# Refining an antibody Fv against a lacewing odorant-binding protein

The target is a general odorant-binding protein from Chrysopinae, a subfamily of green lacewings, and the sequence may cover only one domain of it.

Target sequence: MMKYSIINLLICIIFIFNNAENSTANVAMLMEWGQGLMAMTQKFTNAKNECFNMGKIAPAELQSIDFTQIFSRNQKCYLACIYKLAGVMHLGRFNPDGFIQMIPEETLRLDKTGILQRFKSFSARCNAAINQQFSAGNASDECDIAGLIAKCFKQQGNSPLSQHG

The site considered here combines helical residues, including M54, C81, K84, L85, D97, N127, N131, F134 and E142, with loop residues, including K56, G87, M89 to R93, N95, S140 and D141.

The binder is an antibody Fv. Its heavy-chain residues carry the prefix H: and its light-chain residues L:, while target residues have no prefix. Numbering is sequential along each chain.

Starting design: VH: QVQLQQSGAELARPGASVKLSCKASGYNFSNNDIQWLKQRPGQGLEWIGAIFVSDGETKFTQKFKDKATLTADKSSTTAYMQLSSLASEDSAVYYCARVSVKYDAFDYWGQGTTLTVSS VL: QAVVTQESALTTSPGETVTLTCRSSTGAVRYGSYLNWVQEKPDHLFTGLIGGFNKRVPGVPARFSGSLIGDKAALIITGAQTEDEAIYFCALLLLSTFVFGGGTKLTVL

Co-folded model of the target and the binder:
Amino acid sequence: MMKYSIINLLICIIFIFNNAENSTANVAMLMEWGQGLMAMTQKFTNAKNECFNMGKIAPAELQSIDFTQIFSRNQKCYLACIYKLAGVMHLGRFNPDGFIQMIPEETLRLDKTGILQRFKSFSARCNAAINQQFSAGNASDECDIAGLIAKCFKQQGNSPLSQHG
Amino acid sequence: QVQLQQSGAELARPGASVKLSCKASGYNFSNNDIQWLKQRPGQGLEWIGAIFVSDGETKFTQKFKDKATLTADKSSTTAYMQLSSLASEDSAVYYCARVSVKYDAFDYWGQGTTLTVSS
Amino acid sequence: QAVVTQESALTTSPGETVTLTCRSSTGAVRYGSYLNWVQEKPDHLFTGLIGGFNKRVPGVPARFSGSLIGDKAALIITGAQTEDEAIYFCALLLLSTFVFGGGTKLTVL
């Protein structure tokens, strides 16, 4: 099992459920969000497999991916391939709507808790931070941008203080 | 089928403005870009700029920064280019195109819109 | 300010291998430049051939390939055919903007 794809997906899951303001969400709403997350998982799994089959990363280097550590260049470029195929990145630019657009329309229509709007705001903050790093010369290509996307979503998904914003 | 359908030919006078359209279909417009190019008779392609539809961010060749304005409407899947302060050198065929996510290629092109600027 | 330079014209014969080149004024062509090759046939028919350095667009014949030769990008047509007579543009993403070359007119006699 490739750790990084699961961790990105878990961050999205944690963000969605941690930002649910209404703890009385009915079973149908929870089931629909589960189906949306499964659809996102499938899109990431397909992209991951295609990028691996294109030789974008060696098996040993793939198994060493750890989002708590600094990514190697090859790991960043593998992430870039995945994000491009999943619609999260295009021409070295983060698509701030890319993660949400993997969620089925039916699931999006059920969001009465404001989770979608908070996720959009979070994605917009990530986009601004990434563009700022690029302008400062701290990212030079799509591989660096992919690493920044992964780190931004990990940081915000794990911080209780950033969830209050 | 991916298609980019451009608006019809335009005739304008110097100093006027014109708004050209590019209707996209057959793909996820909101996750992509629209690129705009200019070709004068007997000359090569000149890149004007691009709009990244997801966030509306635009980029331009310096020559066109004050000449062209790019917008996109996600609900109608249509991109627009407005050209202002028209002059005779703006007479050209204008193309929209996209860069594919998978192949990083200008894989689909509009049919072109001819603009004639005459007094 | 960046300039992309191509041969203005080349002539080849059916069955021959021909190489078109693409040079950047900013230095050696690099993978991150999103190298593109675009074909223009009569009546302004544009077809994307190659993107991302060497990724062939679906439906483009296998005789078209992209490569680097020294500091330049190259489009190689292995076994040119008469229908390959066209104008070929290269494009590079330089400083967040695409820059197109002047185009190479390929004649196949």

All structures, and all verdicts on whether binding improves, declines or holds, come from computation rather than measurement. Each trial modifies the current lead and is compared with it. The first lead is the starting design, which the model cannot place on the target with confidence.

## Trial 1: H:D33W and L:Y34V

With H:D33W in CDR-H1 and L:Y34V in CDR-L1, the variant is less likely to bind, by the model. A small acid becomes a bulky aromatic, and a tyrosine becomes a short branched side chain with no hydroxyl. Neither design has a dependable pose, so contacts cannot explain the decline. The starting design remains the current lead.

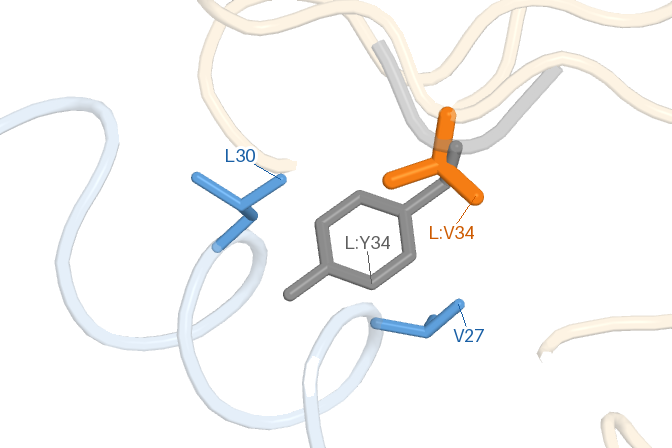
L:Y34V near target V27 and L30, with the old binder laid onto the new pose; the old side chain is gray, the new one orange and the target residues blue. The close-ups each come from a single predicted structure, whose polar contacts are dashed; the text follows the consensus of the predictions, so the two can differ.

## Trial 2: H:F52N and H:D104G

The predicted effect of combining H:F52N in CDR-H2 with H:D104G in CDR-H3 is negative. The first replacement swaps a hydrophobic ring for a polar amide, and the second removes a charge and allows more backbone freedom. The pose stays uncertain, leaving the cause open, and both are dropped.

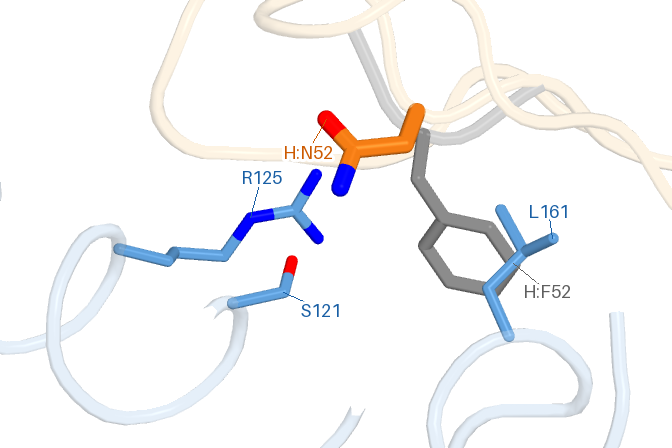
H:F52N with target S121, R125 and L161, the old binder overlaid on the new pose.

## Trial 3: H:D104Y and L:Y31N

H:D104Y together with L:Y31N gives what is expected to be a weaker binder. CDR-H3 gains an aromatic ring in place of an acid, while CDR-L1 gives one up for an amide. There are still no reliable contacts to interpret, and the current lead is unchanged.

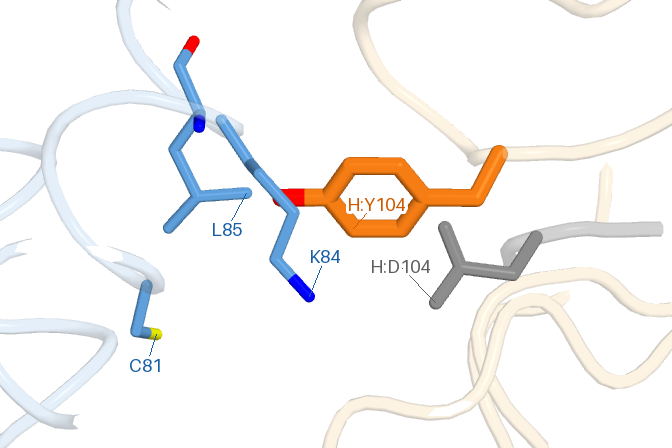
H:D104Y beside target C81, K84 and L85.

## Trial 4: H:F52G and L:Y31V

This trial pairs H:F52G with L:Y31V, and the predicted effect is negative. Both replacements remove aromatic surface, from CDR-H2 and CDR-L1 respectively. That may leave less to bury against the target, although no trustworthy pose exists to check the idea. Neither is kept.

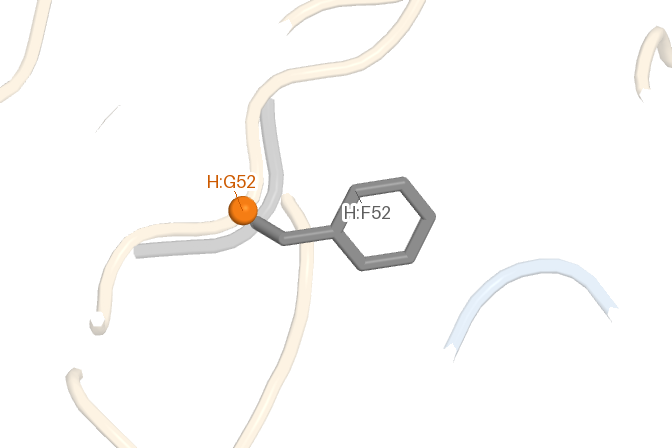
H:F52G, with the old binder laid onto the new pose and no target residue close enough to draw.

## Trial 5: H:F52Q and L:Y34R

By the model, H:F52Q with L:Y34R makes the Fv less likely to bind. Two fairly rigid rings give way to flexible polar side chains, one of them positively charged. The placement on the target remains unresolved, so neither replacement can be singled out, and the starting design stays.

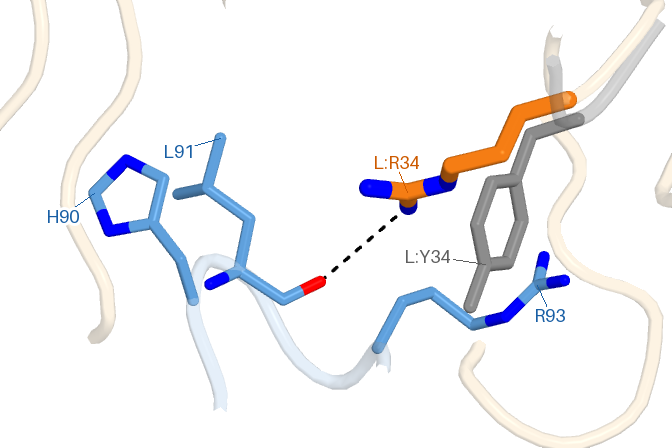
L:Y34R near target H90, L91 and R93, the old binder overlaid on the new pose.

## Trial 6: H:F52D and H:V101G

The variant carrying H:F52D and H:V101G is expected to be a weaker binder. It loses hydrophobic side chains from CDR-H2 and CDR-H3 and again has no settled pose. Asparagine, glycine, glutamine and aspartate have now each replaced H:F52 in a lower-ranked variant. This suggests the ring is useful, though another replacement always accompanied its loss. The current lead stands.

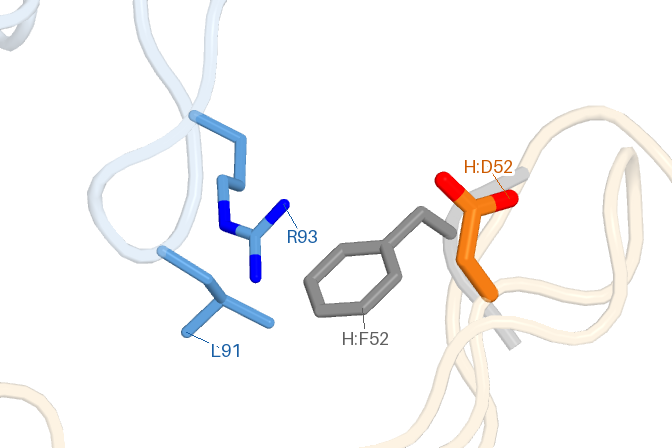
H:F52D beside target L91 and R93.

## Trial 7: H:D104R and L:F98L

For H:D104R combined with L:F98L, the predicted effect is negative. One reverses a charge in CDR-H3, and the other trades a CDR-L3 ring for a smaller aliphatic group. With the pose uncertain before and after, the loss has no structural explanation. The pair is discarded.

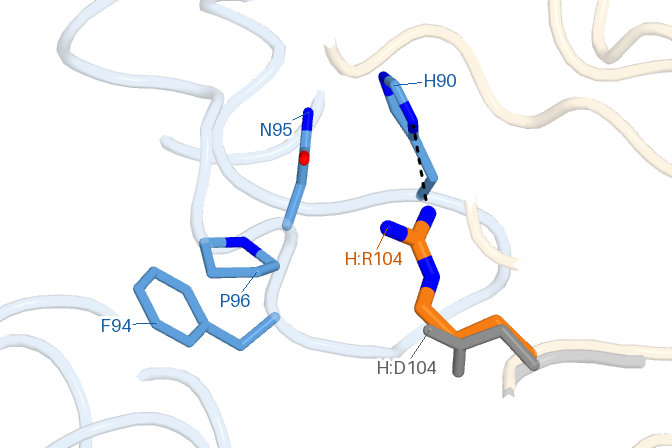
H:D104R with target H90, F94, N95 and P96, the old binder laid onto the new pose.

## Trial 8: H:E57F and L:S96W

Introducing H:E57F in CDR-H2 and L:S96W in CDR-L3 makes the design more likely to bind, by the model. A confident pose now appears. H:F57 rests against R93, while L:W96 lies against G92, R93 and F134 and hydrogen-bonds to the backbone of G92.

Aromatic faces plausibly suit this patch: glycine leaves its backbone exposed, arginine offers a long, flat-ended side chain, and F134 offers another ring. The replacements arrive together, so their shares of the gain are unknown. Both carry forward in the new current lead.

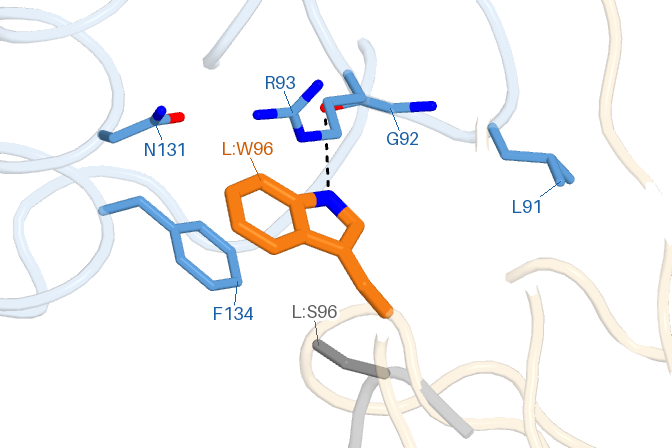
L:S96W among target L91, G92, R93, N131 and F134.

## Trial 9: H:S54E and H:K102Y

With H:S54E in CDR-H2 and H:K102Y in CDR-H3, the Fv is expected to be a much weaker binder. In the current lead, H:S54 only grazes N95 and P96, and H:K102 has no lasting contact with the target. The variant nevertheless loses its defined pose.

Those sparse contacts do not explain so large a drop. Both replacements make the net charge more negative and might alter loop shape, but that is conjecture. Neither is retained.

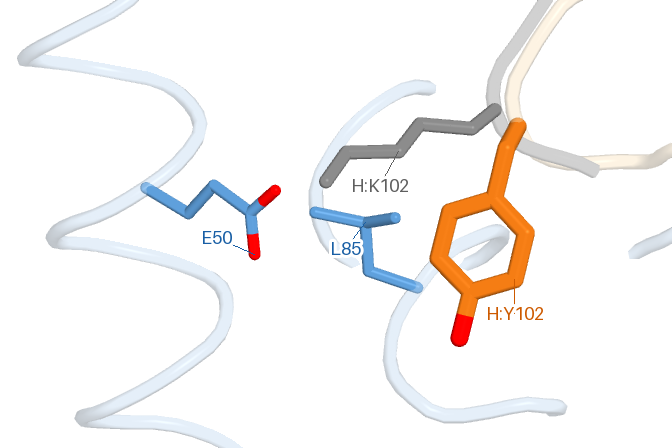
H:K102Y with target E50 and L85, the variant laid onto the earlier design's pose.

## Trial 10: H:D55V and H:V99F

The predicted effect of H:D55V plus H:V99F is strongly negative. In the current lead, H:D55 in CDR-H2 forms a salt bridge with R93, and H:V99 in CDR-H3 sits against L91. The variant can no longer be placed reliably.

Valine cannot pair with the arginine's charge, and phenylalanine may be too large for the space beside L91. Either could account for the loss, and both are rejected.

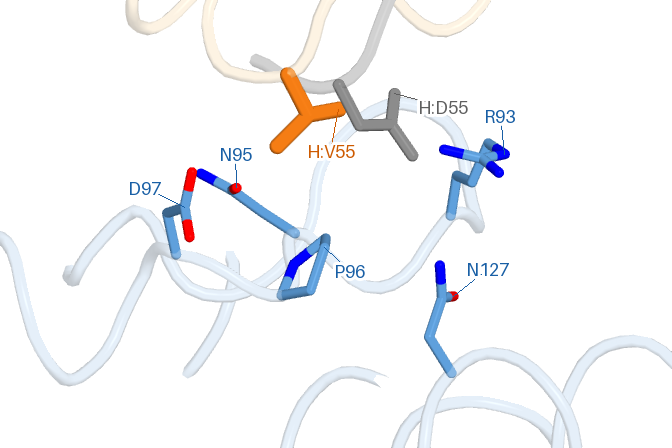
H:D55V with target R93, N95, P96, D97 and N127, the variant overlaid on the earlier design's pose.

## Trial 11: H:S54L and L:Y34A

Combining H:S54L with L:Y34A leaves the design far less likely to bind, by the model. H:S54 has only a glancing contact with N95 and P96, whereas L:Y34 leans on L91 and E142 and hydrogen-bonds to E142. After the replacements, the pose is uncertain.

Alanine supplies neither the ring nor the hydroxyl, which makes it a plausible cause. However, H:S54 also changed in trial 9, another steep decline, so it cannot be cleared. The current lead keeps both original residues.

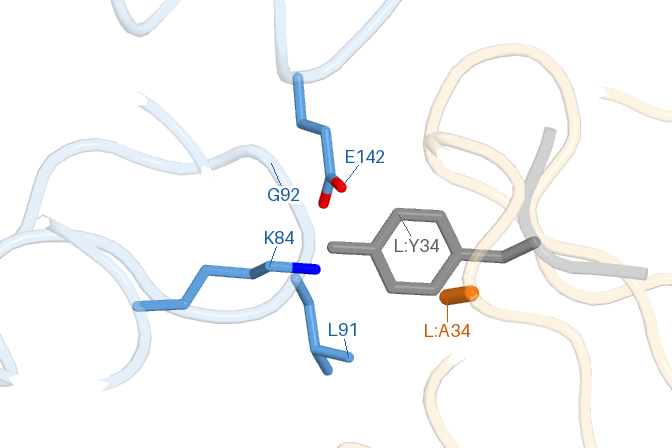
L:Y34A with target K84, L91, G92 and E142.

## Trial 12: L:Y31K and L:G32D

The neighbouring CDR-L1 replacements L:Y31K and L:G32D give what is expected to be a much stronger binder. Neither old residue touches the target consistently. Now L:K31 lies along E50 and M54 and forms a salt bridge with E50. L:D32 forms salt bridges with K56 and K84, nestles against C81 and K84, and hydrogen-bonds to K84 through its own backbone. The pose shifts, and L:L95 comes to rest on D141.

Charge complementarity is the likely reason, since each new side chain meets an opposite charge. The benefit apparently outweighs the closeness of L:D32 to the similarly charged E142. Both replacements enter the current lead, with credit going to the pair.

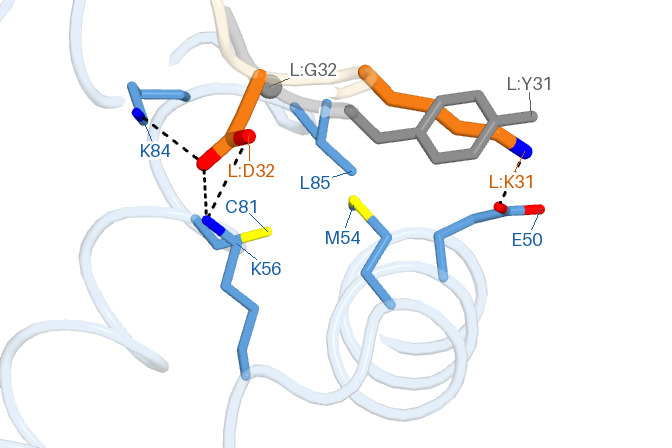
L:Y31K and L:G32D with target E50, M54, K56, C81, K84 and L85, the old binder laid onto the new pose.

## Trial 13: H:D104R and L:R30Q

H:D104R is paired here with L:R30Q in CDR-L1, and the predicted effect is positive. L:R30 lay against M54, whereas L:Q30 hydrogen-bonds to K56. A neutral amide may suit the neighbourhood of that lysine better than another positive charge. H:D104 only brushed H90, and H:R104 only brushes K84 and L85.

Elsewhere, H:D55 gains a hydrogen bond to N127 and H:V101 settles against G87. L:K31 loses its salt bridge with E50 and L:W96 leaves R93, so neither contact appears essential.

H:D104R also featured in the decline of trial 7, with a different partner and background, and its own contribution remains unclear. Both replacements are carried into the current lead.

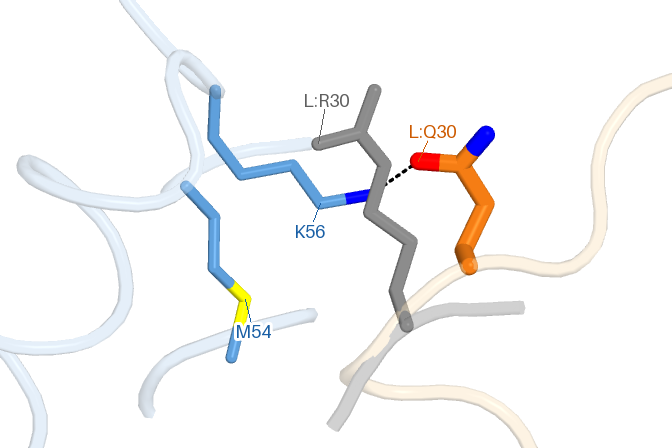
L:R30Q beside target M54 and K56.

## Trial 14: H:K59R and L:Y34W

Two conservative replacements, H:K59R in CDR-H2 and L:Y34W, make the design less likely to bind, by the model. H:K59 has no persistent contact, while H:R59 hydrogen-bonds to the backbone of L91. L:Y34 bonded to that backbone and lay against K84 and L91; L:W34 instead bonds to the backbone of K84 and rests on H90.

The heavy chain's contacts rearrange too. The backbone of H:N31 bonds to Q101, H:W47 meets L91, and H:F52 meets H90. In exchange, H:N31 loses its hydrogen bond to D97, H:D55 loses its bond to N131, and H:D33 leaves L91. The larger side chains may disturb the fit around L91 by more than the new contacts repay. The current lead is retained.

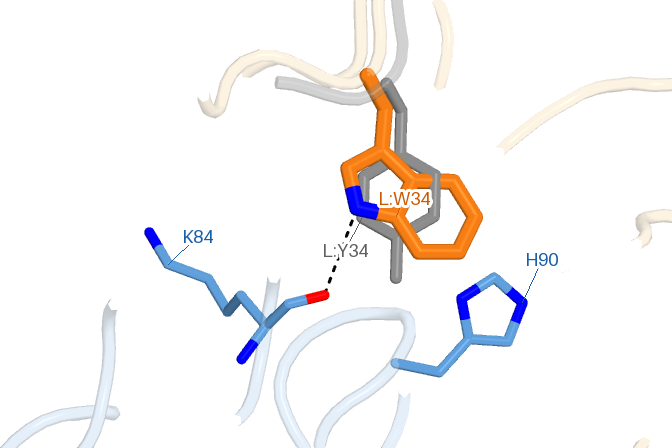
L:Y34W with target K84 and H90, the old binder overlaid on the new pose.

## Trial 15: H:D33Y and H:D55H

The variant with H:D33Y and H:D55H is expected to be a far weaker binder. In the current lead, H:D33 hydrogen-bonds to H90 and touches L91, while H:D55 forms a salt bridge with R93 and hydrogen-bonds to N127 and N131. Without these aspartates, no dependable pose remains.

Histidine lacks the negative charge that suits R93, and tyrosine may crowd H90 and L91. These readings agree with the declines involving H:D55V and H:D33W, although no trial isolates either position. Both replacements are dropped.

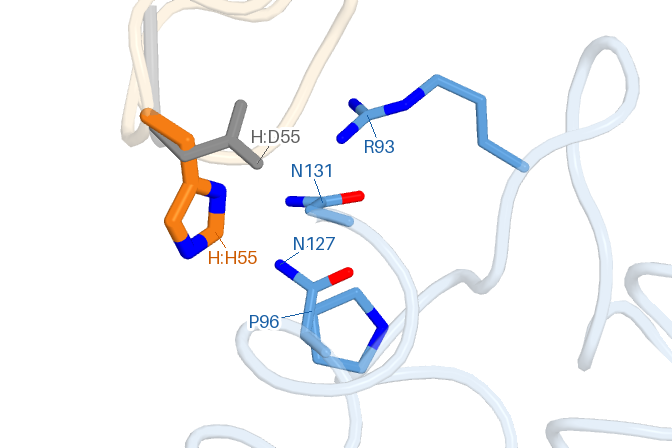
H:D55H with target R93, P96, N127 and N131, the variant laid onto the earlier design's pose.

## The final design

The best design overall is the one from trial 13, carrying H:E57F, H:D104R, L:R30Q, L:Y31K, L:G32D and L:S96W. It is expected to be a much stronger binder than the starting design, and its interface is modelled with confidence.

Final design: VH: QVQLQQSGAELARPGASVKLSCKASGYNFSNNDIQWLKQRPGQGLEWIGAIFVSDGFTKFTQKFKDKATLTADKSSTTAYMQLSSLASEDSAVYYCARVSVKYRAFDYWGQGTTLTVSS VL: QAVVTQESALTTSPGETVTLTCRSSTGAVQKDSYLNWVQEKPDHLFTGLIGGFNKRVPGVPARFSGSLIGDKAALIITGAQTEDEAIYFCALLLLWTFVFGGGTKLTVL

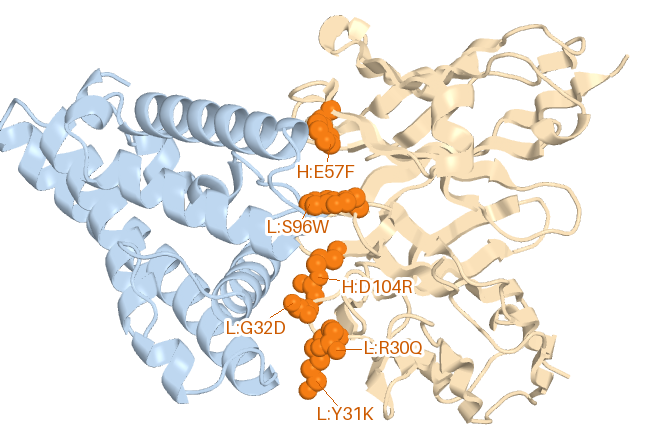
The whole final complex, with the target pale blue, the binder pale orange and the side chains that differ from the start shown as orange spheres.

## What this target wants from a binder

The predictions favor a close, largely hydrophobic fit around the target loop from H90 to R93. L91 is the centre, surrounded by H:D33, H:F52, H:V99, L:Y34, L:L93 and L:F98, while H:V101 covers G87 and H90. Next to it they favor aromatic side chains: H:F57 against R93 and F134, and L:W96 across G92, F134, S140 and D141.

Around that core, the model prefers short acids and neutral amides. H:D55 serves R93, N127 and N131, H:D33 bonds to H90, and L:D32 pairs with K56 and K84. L:Q30 and H:N31 add hydrogen bonds to K56 and D97. L:K31 ends up against M54, and H:R104 has no clear role at the interface.

The predictions argue against removing the aspartates at H:33 and H:55, stripping the ring from H:F52, or replacing L:Y34, where smaller, larger and charged residues all appear in lower-ranked variants. Extra bulk near L91 and changes to H:S54 also look risky. Because every trial changes two residues, these preferences are best read as inferences from pairs.